The target, a bacterial methionine synthase, is represented by this sequence: MVKDGLTIVDEYLIPALDVVGRKYERGEIFLPQLIQSAETVKSAFIVIKENMNLEEEKQVSKGKIILATVKGDIHDIGKNIVKIILENYGFDIIDLGKDVPIANIVETAKKENIKLVGLSALMTTTVKSMEDTIKSLRENKVKCKIFVGGAVLNQEYADMIKADYYAKDAQEAVKIAQNLFKDINE

The starting design is an 89-residue minibinder: SNVIARYLKAAIEILEVLKDAEKDLKEARADLAYYKRKAAEAEDPGEKEKNEATVRELKQLIRNLIRGAAEAYRILIRQLRRMIRDYRQ

Predicted complex (target, then binder):
Amino acid sequence: MVKDGLTIVDEYLIPALDVVGRKYERGEIFLPQLIQSAETVKSAFIVIKENMNLEEEKQVSKGKIILATVKGDIHDIGKNIVKIILENYGFDIIDLGKDVPIANIVETAKKENIKLVGLSALMTTTVKSMEDTIKSLRENKVKCKIFVGGAVLNQEYADMIKADYYAKDAQEAVKIAQNLFKDINE
Amino acid sequence: SNVIARYLKAAIEILEVLKDAEKDLKEARADLAYYKRKAAEAEDPGEKEKNEATVRELKQLIRNLIRGAAEAYRILIRQLRRMIRDYRQ
Repeated sequence: MVKDGLTIVDEYLIPALDVVGRKYERGEIFLPQLIQSAETVKSAFIVIKENMNLEEEKQVSKGKIILATVKGDIHDIGKNIVKIILENYGFDIIDLGKDVPIANIVETAKKENIKLVGLSALMTTTVKSMEDTIKSLRENKVKCKIFVGGAVLNQEYADMIKADYYAKDAQEAVKIAQNLFKDINE
Repeated sequence: SNVIARYLKAAIEILEVLKDAEKDLKEARADLAYYKRKAAEAEDPGEKEKNEATVRELKQLIRNLIRGAAEAYRILIRQLRRMIRDYRQ
């Protein structure tokens, strides 16, 4: 039953995952163990899904957002986290992927009349690509707001490269999107 | 509306992010070992510095991947908690 499955998740699974997560953050276990624990979530969901008629609800889009990991950077873990959470909050994501050419970002933003672009970089050597992408969007008169993220960034650098927002984590990216599209949608 | 389906989809996607991070981490560690060796073997000071710079970037990448995996995992837990809360409402 749905209630029984959710009780298992709430009372047993979540507390166990929490312990594993704390051990990982303390360096007591490593990524293989983290993944192994997360796999138990998948197993629990199969059982819940079999006891439910699960159909995804169609939602009215809250807005359309481009996400891209900049040219030269092939590590998109942060972008993929942001994508998942924004989709969960009802945004439509155009995920351009990783190592994304500047021209592709500019042309997609124009074609789709995009109001928000999220750029990520995970390496210091590719932050220049981020700056060049922002400059190109401005030079091409794309009327969008731009947020930047990635472990190698901070607010000071985001300001220096003229990003509109800095997102230190996925939750900040959600807040940026919610506030922007609330203002547009009234 | 099936709020549980939405959270289940997100959870499965986060698991894939963790698996991709493990692949990236494995590759970054192999590259780190390679470039450490190249830096130690280099006789030309310019080549040595180039390889040492790559080693520094790979160490940073490894730290960022480890942190990103922790964030993804925390979000998985948060999504499960949100699912429970939203269902009970």

The site is mostly helical, and the binder lays two helices against it. On the target, one hydrophobic stretch includes Leu6, Ile14, Leu17 and Phe45, and another includes Ile77, Ile81, Ile84 and Ile85, with Asn88 and the loop around Leu122 nearby. Charged target residues such as Asp10, Asp18, Glu39 and Lys42 also line the site. All structures and outcomes here are computed rather than measured, with each effect read from a comparison of predicted interfaces. Every variant is made from, and judged against, the best design so far, called the baseline.

The first variant combines A11G and A21S in helix 1, and the calculation is indifferent to the pair. Binder Ala11 rests against target Phe45, which glycine, lacking the methyl group, only grazes. Binder position 21 stays at the fringe of target Leu31 and Ile77 as either alanine or serine. Neither edit is kept.

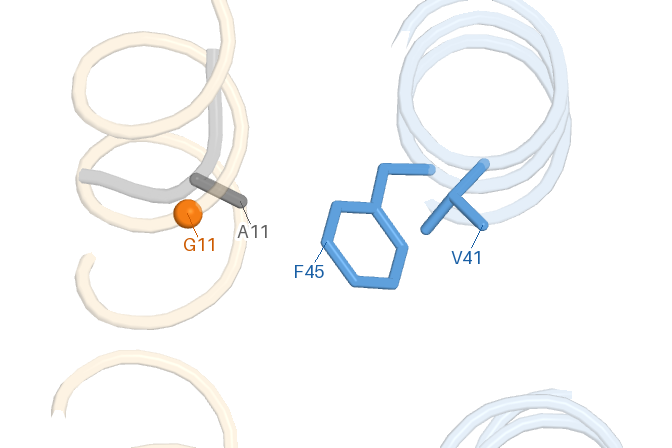
A11G beside target Val41 and Phe45, with the old side chain in gray, the new one in orange and target residues in blue. Here and below, any dashes link polar atoms that lie close in one sampled model; the discussion ignores those that don't recur across predictions.

Y7N is neither favored nor disfavored. Binder Tyr7 hardly reaches target Asn88, whereas the smaller asparagine forms a hydrogen bond with it. A new hydrogen bond need not be a net gain, since both partners must give up bonds to water, and that may apply here. Tyr7 stays.

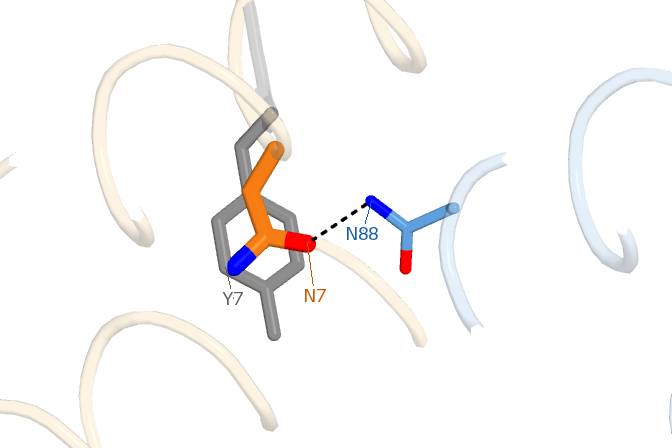
Y7N shown with target Asn88.

With D24E, the result is essentially unchanged. Binder Asp24 makes only glancing contact with target His75. Glutamate carries the same negative charge on a longer arm and brings it near target Asp76, a like charge that offers no attraction. The starting design remains the baseline.

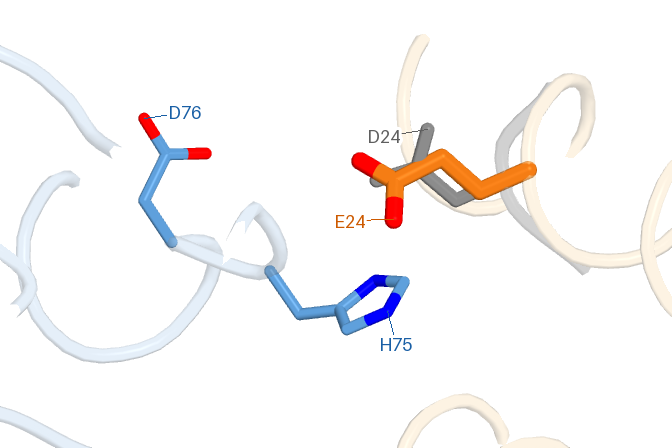
D24E near target His75 and Asp76.

I14M is favored by the calculation. In helix 1, binder Ile14 lies against target Ile84, while methionine reaches both Ile84 and Ile81. Its longer, unbranched side chain probably follows this hydrophobic surface more closely than isoleucine can. Contacts also shift elsewhere, with binder Ile12 meeting target Lys42 and binder Leu76 leaving target Ala38. Met14 is carried forward in the new baseline.

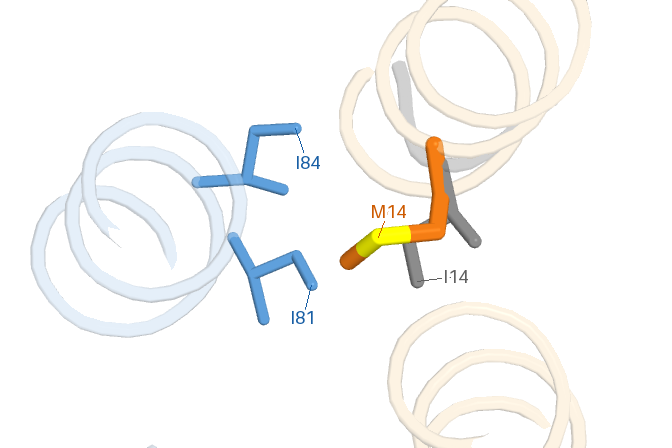
I14M against target Ile81 and Ile84.

The calculation disfavors E13V together with L65I. Valine at binder position 13 keeps the contact with target Ile84 and removes a negative charge from beside target Glu87. In helix 2, Ile65 brushes target His75 and Ile77, where Leu65 brushes Ile77 and Leu122. The hydrogen bond from binder Arg82 to target Asn88 is among the contacts lost. Both new residues branch at the beta carbon, which helices tend to accommodate poorly, but the cost cannot be assigned to either edit alone. Both are dropped.

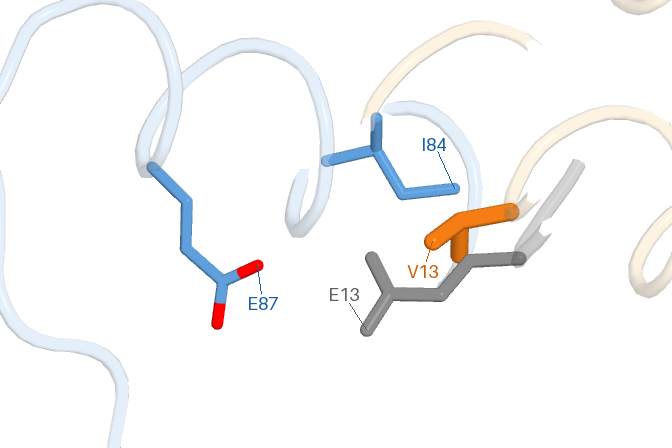
E13V with target Ile84 and Glu87.

Pairing E13L with Q60T comes out level with the baseline. Binder Leu13 also holds on to target Ile84 and removes the like charge near Glu87, while the short Thr60 loses the hydrogen bond that Gln60 makes to target Thr124. The effects could cancel, or both could be small. Neither variant that removes the charge at position 13 has brought a gain, and this pair is set aside too.

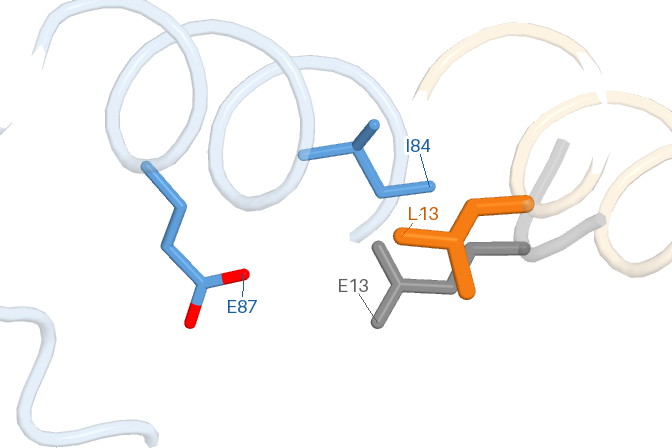
E13L alongside target Ile84 and Glu87.

A5L makes no appreciable difference. Near the start of helix 1, binder Ala5 sits at the edge of target Leu54 and Glu56, and leucine makes firmer contact with Leu54. That residue lies in a loop at the margin of the site, where added hydrophobic contact may be worth little. The baseline keeps Ala5.

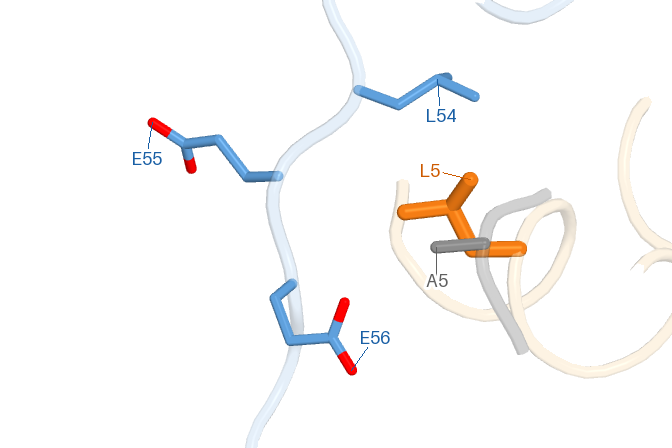
A5L next to target Leu54, Glu55 and Glu56.

The calculation shows no preference for or against Y73F. In helix 2, binder Tyr73 nestles among target Leu17, Gly21, Leu34 and Ala38, hydrogen bonding to Ser37 and the backbone of Leu17. Phenylalanine gives up those bonds but occupies much the same pocket. This suggests that the hydroxyl adds little to what the ring provides. Tyrosine is retained.

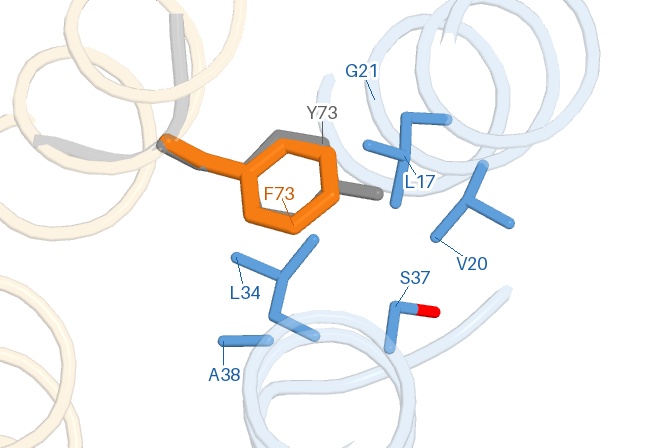
Y73F among target Leu17, Val20, Gly21, Leu34, Ser37 and Ala38.

A10G is disfavored by the calculation. Binder position 10 makes only faint contact with target Ile84 and Asn88 before and after, so its direct contacts do not explain the result. Glycine may loosen helix 1 locally, although the variant containing A11G showed no such cost. Binder Arg82 again loses its hydrogen bond to target Asn88, hinting at a shift nearby. Ala10 stays.

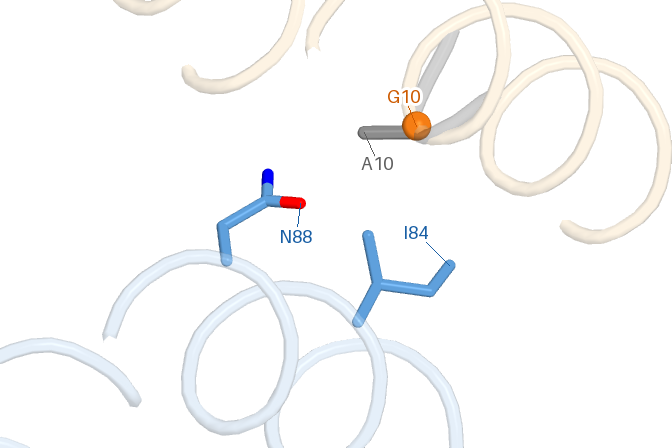
A10G near target Ile84 and Asn88.

R74K leaves the outcome where it was. Arginine and lysine at this position in binder helix 2 each form a salt bridge with target Glu25, and no other contact changes. Either positive side chain appears to serve, and the baseline continues with Arg74.

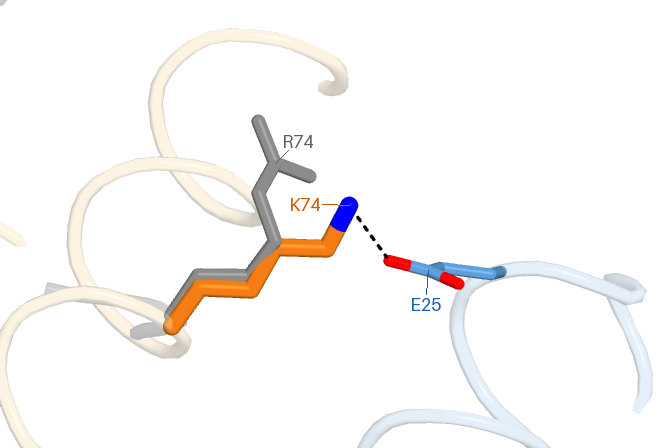
R74K opposite target Glu25.

The calculation favors Q79L. Binder Gln79, in helix 2, lies against target Ile85, and so does the leucine that replaces it. The partner is the same, but a hydrocarbon now meets it in place of a side chain whose polar amide is costly to shield from water, which plausibly explains the gain. Further along, binder Leu80 picks up target Val9 and binder Ile84 picks up target Leu6. Leu79 joins Met14 in the baseline.

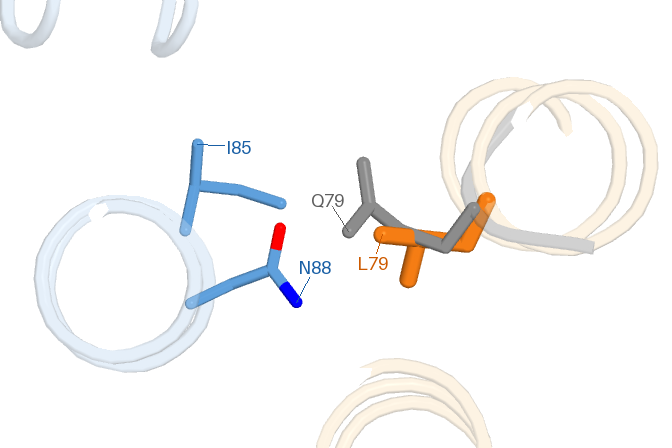
Q79L with target Ile85 and Asn88.

I4A is neutral in the calculation. Binder Ile4 touches target Leu6 and Met52, and the much smaller alanine still reaches both. Nearby, binder Leu8 and Ile12 gain contact with target Lys49 and Ile46, respectively, so the helix may settle to make up for the missing bulk. The edit is not adopted.

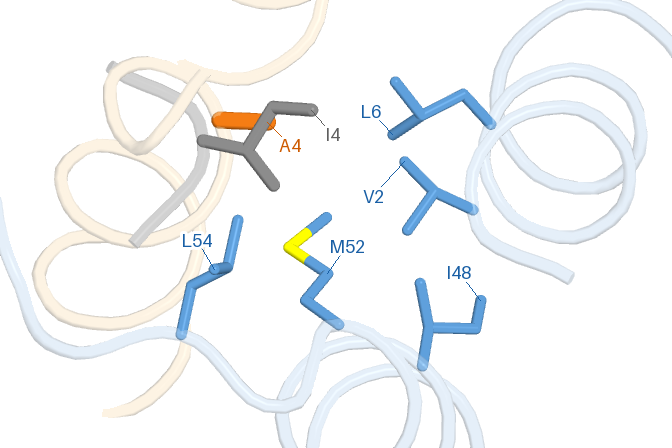
I4A amid target Val2, Leu6, Ile48, Met52 and Leu54.

For I75D, the calculation finds little to choose between variant and baseline. Binder Ile75 leans on target Ile85, and aspartate contacts both Ile81 and Ile85. A carboxylate beside hydrophobic residues would ordinarily be expected to cost something, and the contacts do not explain why it is tolerated. Perhaps the position remains partly open to water. Ile75 is kept.

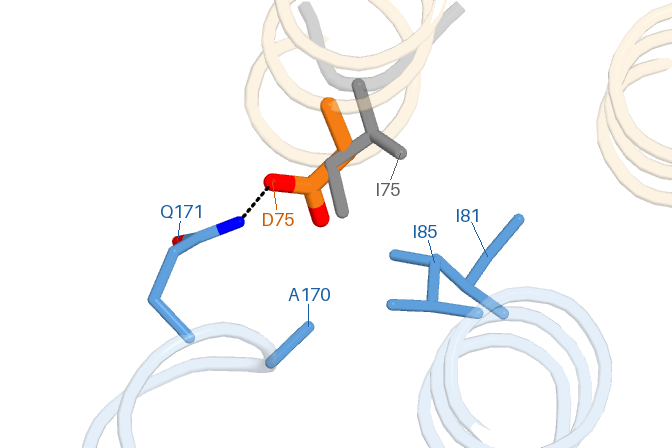
I75D beside target Ile81, Ile85, Ala170 and Gln171.

Y73F, now made on the baseline containing Leu79, is again neither favored nor disfavored. The binder's ring keeps its contacts with target Leu17, Gly21, Leu34 and Ala38 and adds Val20, while the hydrogen bond to the Leu17 backbone disappears. The same result in a second background strengthens the inference that the hydroxyl is dispensable. The baseline is unchanged.

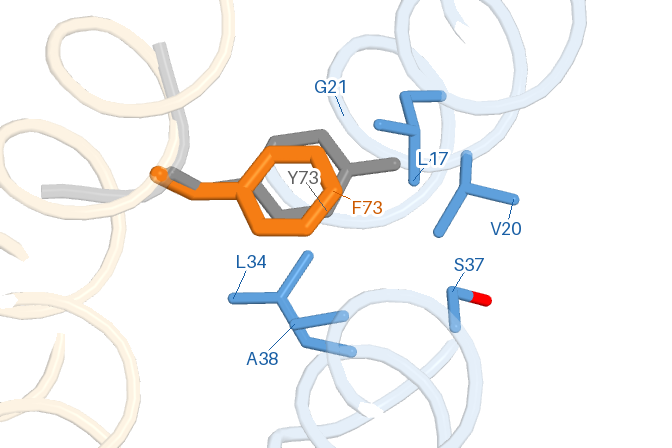
Y73F surrounded by target Leu17, Val20, Gly21, Leu34, Ser37 and Ala38.

I4E fares about as well as the baseline. Glutamate at binder position 4 still meets target Leu6 and Met52, possibly through its methylene groups, with the charge turned toward solvent. Together with I4A, this suggests that the position is undemanding about both size and polarity. Ile4 remains.

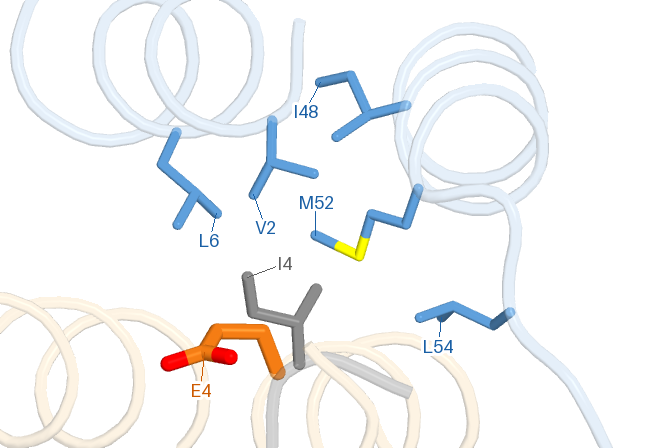
I4E with target Val2, Leu6, Ile48, Met52 and Leu54.

The variant carrying Y73W and R78M draws no preference from the calculation. Binder Trp73 fits the tyrosine's pocket, preserves a hydrogen bond to the backbone of target Leu17, and extends to Val20 and Ser37. Binder Arg78 only skims target Gln171, whereas Met78 settles against target Ile85. However, binder Met14 loses contact with that same Ile85, so some of the new packing may simply replace old packing. Neither edit is carried forward.

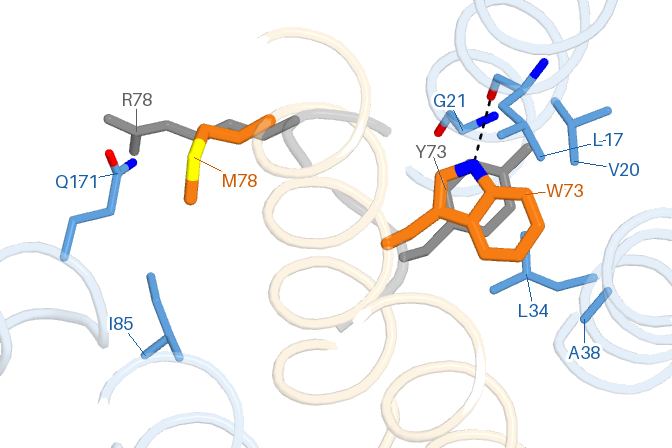
Y73W and R78M with target residues including Leu17, Val20, Leu34, Ile85 and Gln171.

K19E combined with G68L is favored by the calculation. In helix 1, binder Lys19 sits near the like charge of target Lys42. Glutamate turns this into a salt bridge, though it also comes close to the negative charge of target Glu39. In helix 2, binder Gly68 scarcely reaches target Ile77 and Ile81, whereas leucine fits against Ile77, Gly78, Ile81 and Leu122, apparently filling a gap between a target helix and loop. Leucine is also a better helix former than glycine. Both edits have plausible benefits, and no variant separates them. Both are kept.

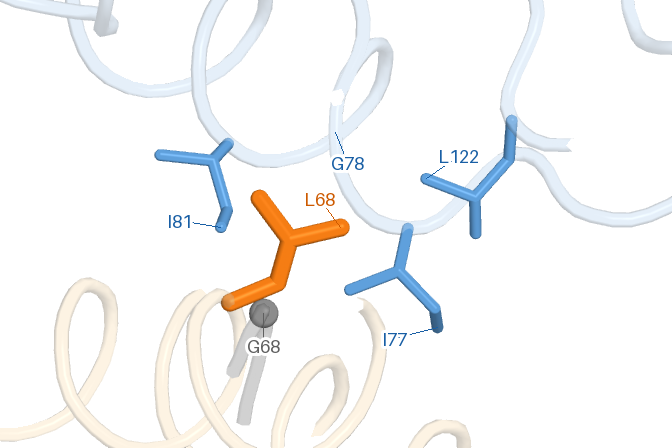
G68L among target Ile77, Gly78, Ile81 and Leu122.

The best design overall carries I14M, K19E, G68L and Q79L: SNVIARYLKAAIEMLEVLEDAEKDLKEARADLAYYKRKAAEAEDPGEKEKNEATVRELKQLIRNLIRLAAEAYRILIRLLRRMIRDYRQ

The calculation favors it over the starting design by a large margin, and its interface is predicted with confidence.

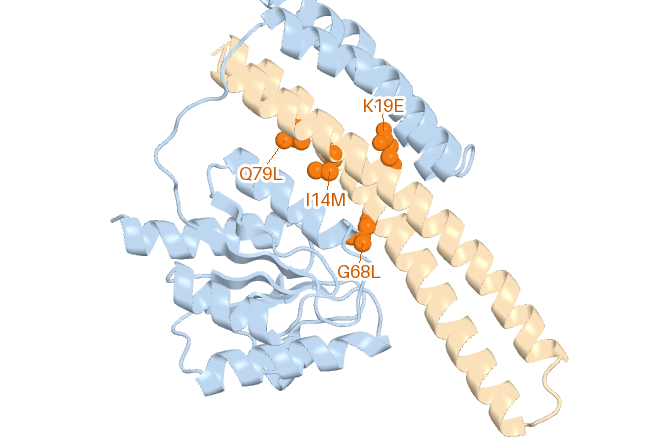
The whole final complex, with the target in pale blue, the binder in pale orange and the side chains that differ from the start as orange spheres.

What the predictions favor against this target is, above all, hydrophobic coverage of its Ile77, Ile81, Ile84 and Ile85 surface. Each favored variant places a nonpolar binder side chain there: a long, flexible methionine at 14, leucine in place of glutamine at 79, and leucine in place of glycine at 68. The support for Leu68 is shared with Glu19, which offers a negative charge to target Lys42.

The rest of the modelled interface rests on an aromatic ring at binder position 73, in the pocket by target Leu17 and Leu34. Tyrosine and phenylalanine serve equally, and tryptophan is tolerated alongside R78M. Binder Leu8, Ile12, Leu15 and Leu80 gather around target Phe45, while binder Arg81 and Arg88 pair with target Asp18 and Asp10, although no variant tests these positions.

The predictions argue against glycine at binder position 10 and against the combination of beta-branched residues at 13 and 65. They are indifferent to the substitutions tried at binder positions 4, 5, 7, 24 and 74, even those that add a contact or a hydrogen bond. Better predicted binding comes with side chains whose shape and chemistry match the target's isoleucine-rich helix.